# Nanobody swaps against a Paenibacillus WYL domain-containing protein

The target is a WYL domain-containing protein from Paenibacillus, and the sequence used here may be a single domain of it.

Target sequence: MVANMGRYAGRTVEIVYIDRHDRITQRTVVVLGVGDGEVQAFCLRKREPRRFKLDRILAVSVPGGRRTG

The binder was a 126-residue nanobody (VHH), numbered sequentially along its chain, as was the target, rather than by an antibody scheme.

Starting design: QVQLQESGGGLVQAGGSLRLSCAASGGTSGIAVMAWFRQAPGKAREFAAGIAVDTGETDYEDSVKGRFTISRDNAKNTMYLQMNSLKPEDTAVYYCAAYAIRYSGSDDDFSYEYYWGKGTQVTVSS

The site lay mostly on the target's strands. It included a hydrophobic patch of V30, L32 and F42, flanked by L44 and P49, with the polar R11, T12 and R47 nearby and an exposed stretch of backbone at G33 and V34, near the helical G6. All structures here were computed, and every change in binding reflects how a prediction rated the interface, with nothing measured.

## CDR2 near T12 and CDR3 near G6

Trial 1 combined two CDR2 swaps, D to T at position 54 and E to K at position 57. D54 had rested against the target's R11 and T12, hydrogen bonding to both the side chain and backbone of T12, while E57 had touched the target's L44. Predicted binding was far weaker, and no reliable pose emerged. Removing these negative charges near an arginine-rich surface may have been costly, as may disturbing the hydrogen bonds, but the two swaps could not be separated.

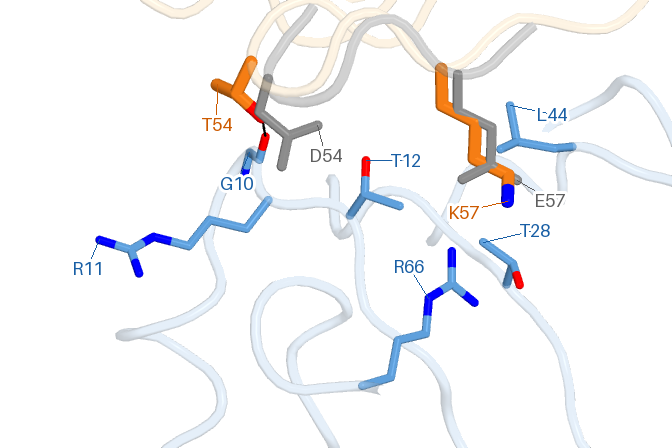
The D to T swap at 54 and E to K swap at 57 near target R11, T12 and L44, with old side chains in gray, new ones in orange and target residues in blue. Throughout, dashed lines are the polar contacts of just the one model drawn; a bond that most other predictions lack is treated as absent in the text.

Trial 2 swapped D to N at position 108 in CDR3, where the aspartate had only grazed the target's N4 and V34. The prediction was essentially unchanged. N108 settled against N4 and hydrogen bonded to the backbone of G6, yet the swap was not kept. This peripheral position apparently did not need its charge.

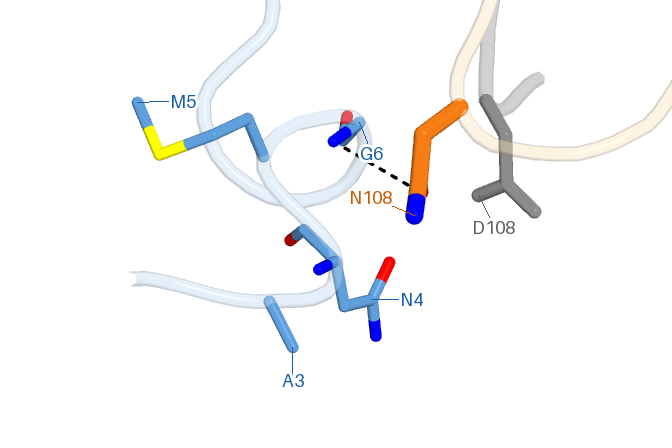
The D to N swap at 108 beside target N4, M5 and G6.

In trial 3 the swap was F to T at position 110. This CDR3 phenylalanine had lain across the target's G6, A9 and V31 through V34, with a backbone-to-backbone hydrogen bond to V34. The variant was predicted to bind more weakly and could not be placed with confidence. A small, polar, branched side chain probably covered this surface poorly, and may also have unsettled the backbone pairing.

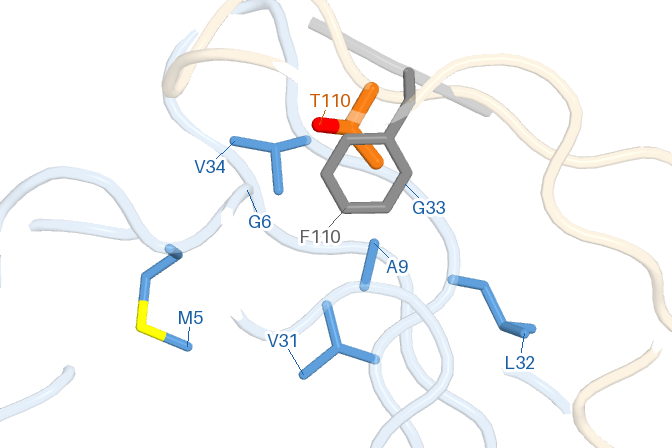
The F to T swap at 110 among target G6, A9, L32, G33 and V34.

Trial 4 made two CDR2 swaps, A to P at position 52 and E to L at position 57. A52 had brushed the target's T12 and V30, and E57 had leaned on L44. The modelled interface improved, and this became the best design so far. P52 sat against V30, L57 had no lasting target contact, and the binder's I101 shifted from G10 to A9. Proline may have added nonpolar contact or stiffened the loop, although the removal of the glutamate could also have been responsible.

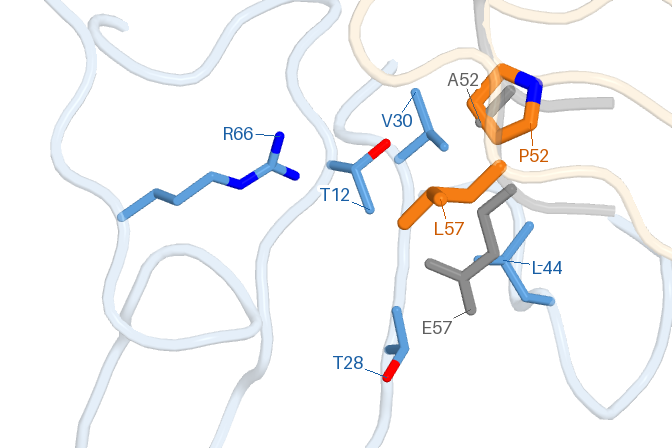
The A to P swap at 52 and E to L swap at 57 near target T12, V30 and L44.

Trial 5 paired D to T at position 54 with D to M at position 107. D54 still held the target's R11 and T12, whereas D107 in CDR3 only skimmed N4 and G6. The variant came out far behind in the prediction, without a dependable pose. Both variants carrying T54 had now behaved this way, which suggested that threonine could not reproduce the aspartate's hydrogen bonds or its charge beside R11. The swap was never tested alone, however.

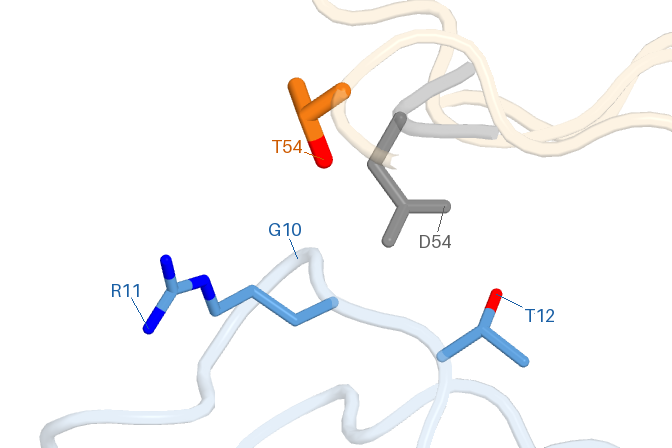
The D to T swap at 54 beside target G10, R11 and T12.

## The surface around L32

Trial 6 swapped A to L at position 32 in CDR1 and I to G at position 101 in CDR3. The binder's A32 had been in slight contact with the target's G10, V30 and L32, and I101 had rested on A9 and L32. The pair was predicted to diminish binding sharply, and the pose became uncertain. Leucine may have crowded a tight space, while glycine would have stripped away hydrophobic contact and loosened the loop. Either could have been enough.

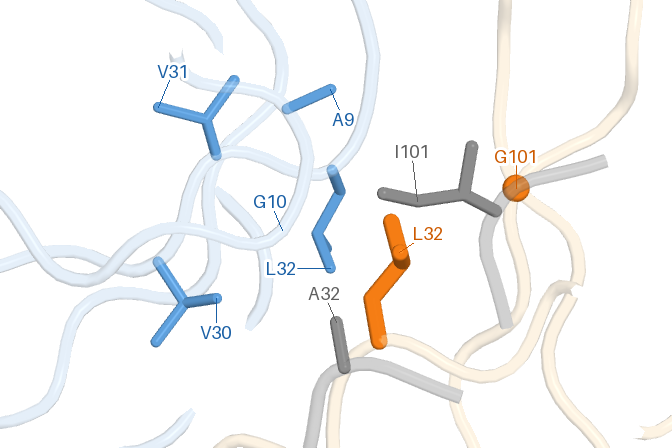
The A to L swap at 32 and I to G swap at 101 near target A9, G10, V30 and L32.

Trial 7 tested G to N at position 105, a CDR3 residue with no persistent target contact. Predicted binding held level, and the swap was set aside. The asparagine also stayed clear of the target, so this part of the loop seemed able to take a side chain without consequence.

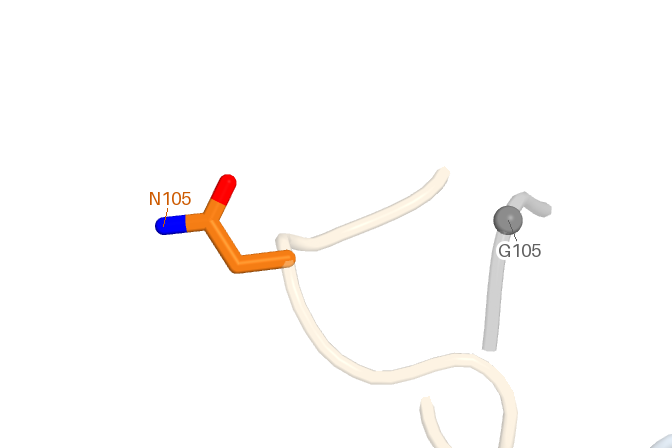
The G to N swap at 105, with the old binder laid onto the new pose and no target residue close enough to draw.

Trial 8 swapped Y to F at position 99, removing the hydroxyl from a CDR3 ring that lay against the target's L32, F42 and P49. The modelled interface deteriorated. F99 touched the same residues, so the contacts did not explain the loss. The hydroxyl may have helped to position the ring or support the loop.

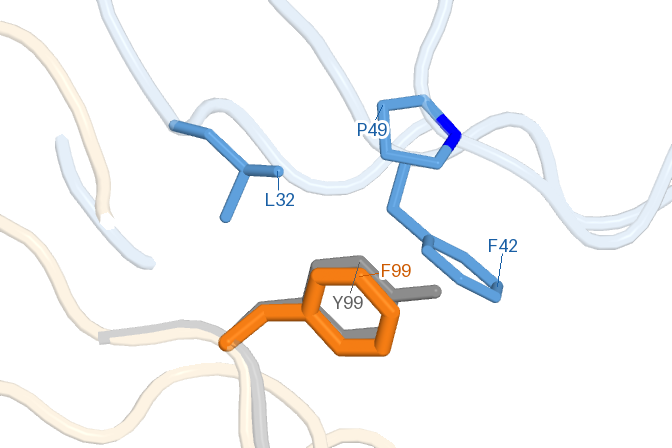
The Y to F swap at 99 against target L32, F42 and P49.

Trial 9 brought together D to F at position 59 and F to P at position 110. In the best design so far, D59 of CDR2 formed a salt bridge with the target's R47, and F110 covered G6, A9 and V31 through V34. The variant came out about even in the prediction and was not adopted. F59 gave up the salt bridge for contact with F42 and L44. P110 lost V31 and L32 but kept the rest, including the backbone hydrogen bond to V34, presumably through its carbonyl, since proline has no amide hydrogen. The binder's Y99 also left L32, and I101 moved from A9 to G10. New packing at 59 may have offset these losses.

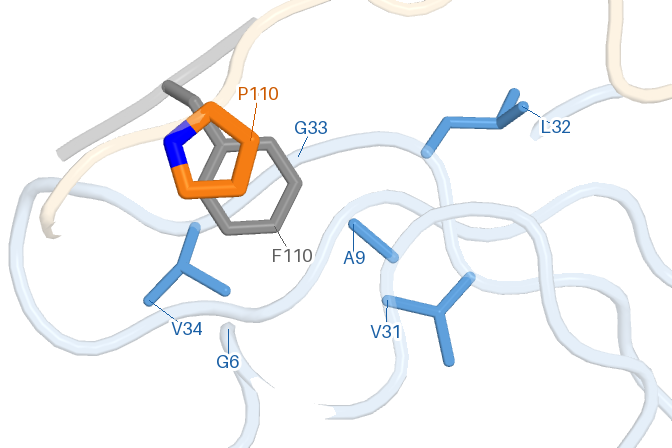
The F to P swap at 110 beside target G6, A9 and V31 through V34.

## The flanks at T12 and V34

Trial 10 swapped T to G at position 55, whose CDR2 side chain had touched the target's T12. The modelled interface was little affected, and the swap was not carried forward. G55 made no regular contact, suggesting that the threonine had contributed little.

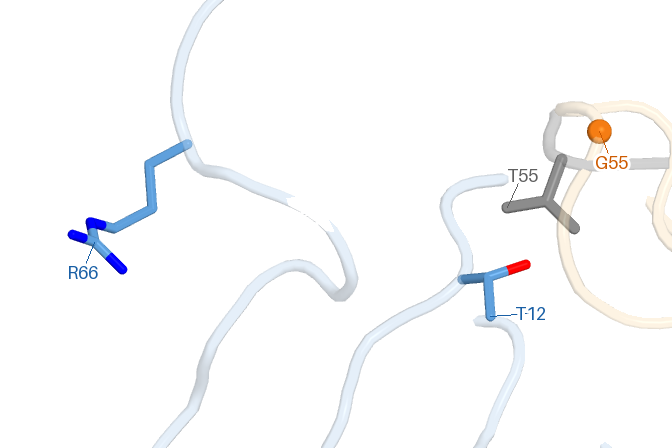
The T to G swap at 55 near target T12 and R66.

Trial 11 combined V to K at position 33 with F to Y at position 110. V33 in CDR1 had sat on the target's V30 and F42, and F110 on the surface from G6 to V34. The variant was predicted to bind much more weakly, with no trustworthy pose. Lysine would have brought a charge onto a hydrophobic patch, and the tyrosine hydroxyl may have lacked room near the target's backbone. The blame could not be divided.

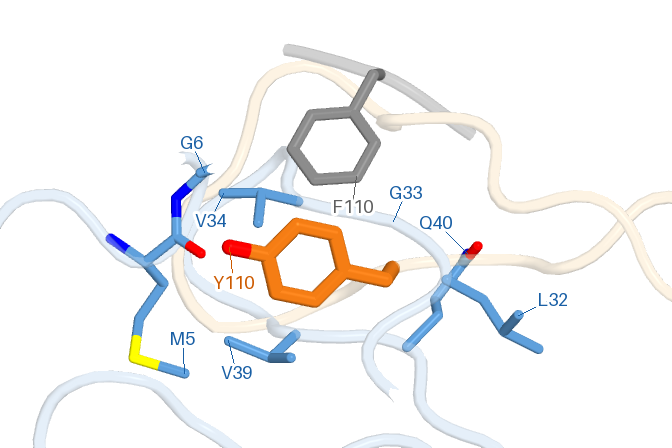
The F to Y swap at 110, with the variant laid onto the earlier design's pose near target G6, L32, G33 and V34.

Trial 12 swapped D to L at position 107 and F to P at position 110. The aspartate had been at the fringe of the target's N4 and G6, while the phenylalanine had spanned G6, A9 and V31 through V34. Predicted binding was weaker. L107 only grazed G6, and the binder's I101 picked up G10. P110 again kept the V34 hydrogen bond while losing V31 and L32. Compared with trial 9, this suggested that proline carried a cost that F59 could offset and L107 could not, though the leucine itself may have hurt.

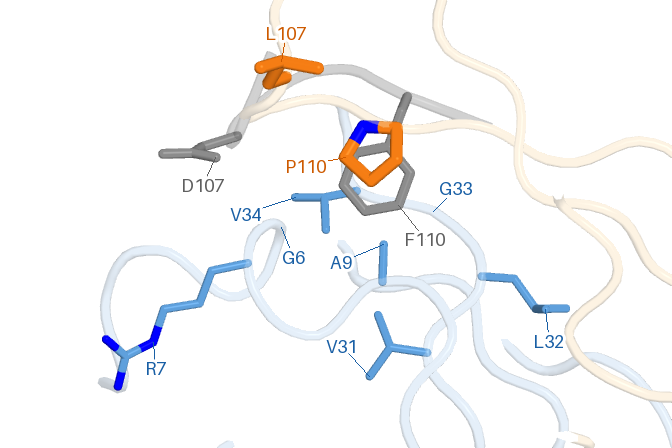
The D to L swap at 107 and F to P swap at 110 near target G6, A9, L32 and V34.

Trial 13 was a single swap, P to S at position 52, where the proline had rested on the target's V30. It came out behind in the prediction. S52 hydrogen bonded to T12 but no longer packed against V30. Elsewhere in the binder, T55 left T12, L57 and D59 reached L44, and I101 moved from A9 to G10. A polar side chain seemed to suit this spot less well than a nonpolar one, despite the added hydrogen bond.

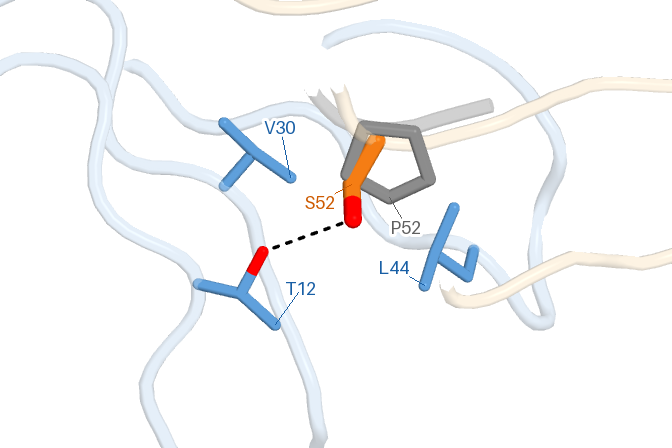
The P to S swap at 52 among target T12, V30 and L44.

Trial 14 made two CDR3 swaps, I to V at position 101 and D to F at position 107. I101 had contacted the target's A9 and L32, and D107 had lightly touched N4 and G6. Together they were predicted to boost binding, and both entered the best design so far. V101 kept L32 but not A9, F107 lay against G6, and the binder's P52 gained L44. Glycine leaves its backbone exposed, so a flat ring may have covered G6 better than the leucine of trial 12. The smaller valine could also have eased the fit.

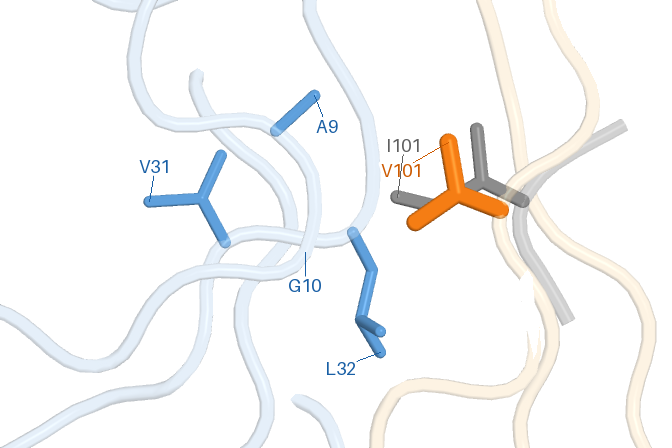
The I to V swap at 101 near target A9, G10, V31 and L32.

## The V30, F42 and L44 patch and its surroundings

Trial 15 swapped V to Y at position 33, the CDR1 residue sitting on the target's V30 and F42. Predicted binding was stronger, making this the best design so far. Y33 kept those contacts and extended to L44, while the binder's V101 regained A9. The gain belonged to this swap alone, probably because the ring covered more of the hydrophobic patch. That made charge a likelier problem than size for the lysine of trial 11.

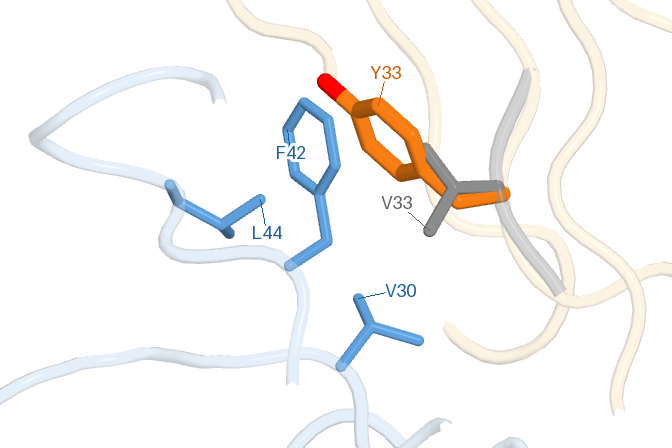
The V to Y swap at 33 against target V30, F42 and L44.

Trial 16 combined L to Y at position 57 with D to S at position 59. L57 had no stable target contact, and D59 formed the salt bridge with the target's R47. The modelled interface deteriorated. Y57 reached T28 and P63, S59 only brushed L44, and the binder's T55 lost T12. Unlike the phenylalanine of trial 9, serine offered little in exchange for the salt bridge, although the tyrosine may also have displaced the loop.

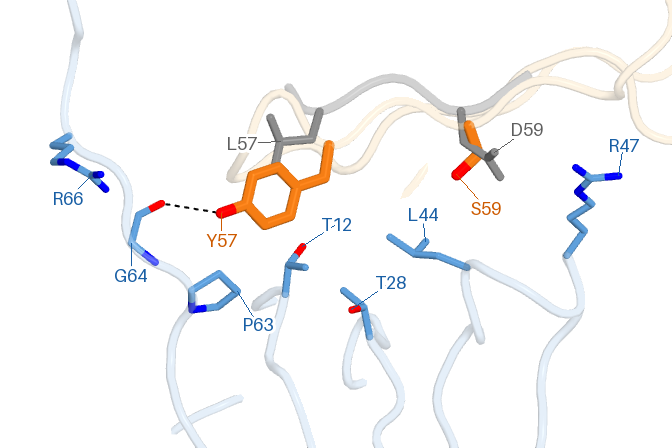
The L to Y swap at 57 and D to S swap at 59 near target T28, L44, R47 and P63.

Trial 17 swapped P to A at position 52 and G to N at position 105. The proline had been against the target's V30, and the glycine had no steady partner. The prediction hardly moved, so neither swap was kept. A52 lightly touched T12 and V30, and N105 stayed away from the target. The binder's L57 took up contact with L44 as Y33 lost it, and T55 left T12. Proline therefore seemed dispensable in this background, provided its replacement was small and nonpolar.

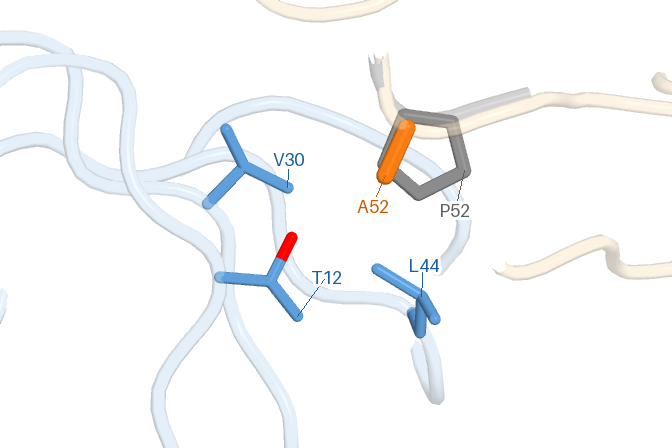
The P to A swap at 52 near target T12, V30 and L44.

Trial 18 made the CDR3 swaps R to N at position 102 and S to R at position 111. R102 had not engaged the target consistently, and S111 had skimmed L32, G33 and Q40. Predicted binding was about the same, and the pair was left out. N102 remained unengaged, while R111 formed a salt bridge with the target's D36 and a hydrogen bond to the backbone of V34. Such exposed polar contacts may barely repay the cost of shedding water and ordering a long side chain.

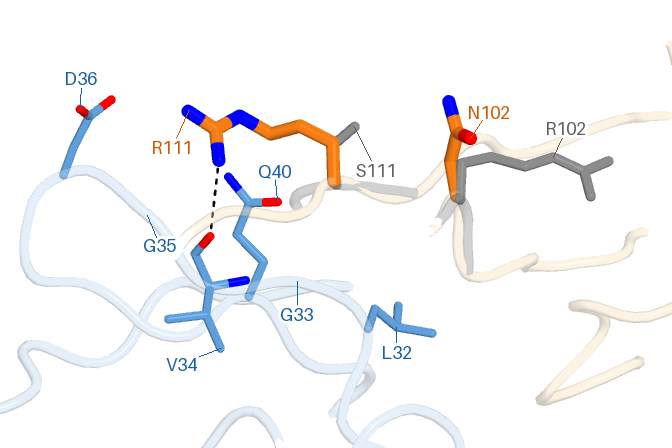
The R to N swap at 102 and S to R swap at 111 near target L32, V34, D36 and Q40.

## The whole interface

The overall best was the design from trial 15, with Y33, P52, L57, V101 and F107 in place of the starting residues. It came out far ahead of the start in the prediction, and its interface was modelled with confidence.

Final design: QVQLQESGGGLVQAGGSLRLSCAASGGTSGIAYMAWFRQAPGKAREFAAGIPVDTGLTDYEDSVKGRFTISRDNAKNTMYLQMNSLKPEDTAVYYCAAYAVRYSGSFDDFSYEYYWGKGTQVTVSS

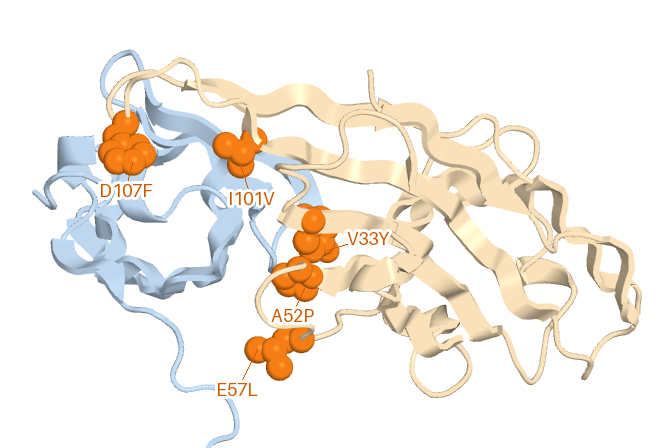
The final complex, with the target in pale blue, the binder in pale orange and side chains that differ from the start as orange spheres.

## What the target wants from a binder

The predictions favored aromatic cover over the target's nonpolar surface. The binder's Y33 covered V30, F42 and L44, and Y99 and Y112 lay on L32 and P49, with tyrosine preferred to phenylalanine at 99. F110 spanned G6, A9 and L32 while pairing its backbone with V34. F107 on G6 and V101 on A9 and L32 were favored as a pair. Position 52 suited proline or alanine beside V30.

Among polar contacts, the predictions supported keeping the binder's D54 at the target's R11 and T12. They also supported keeping D59 at R47, unless a large hydrophobic residue took its place. The binder's F47 and the backbone of Y60 also held R47, though neither was varied.

Swaps to avoid on this evidence were threonine at 110, serine at 52 and, less certainly because they came with other swaps, threonine at 54, lysine at 33, leucine at 32 and glycine at 101. The swaps tried at 55, 102, 105, 108 and 111 made little predicted difference, even when they added hydrogen bonds or a salt bridge.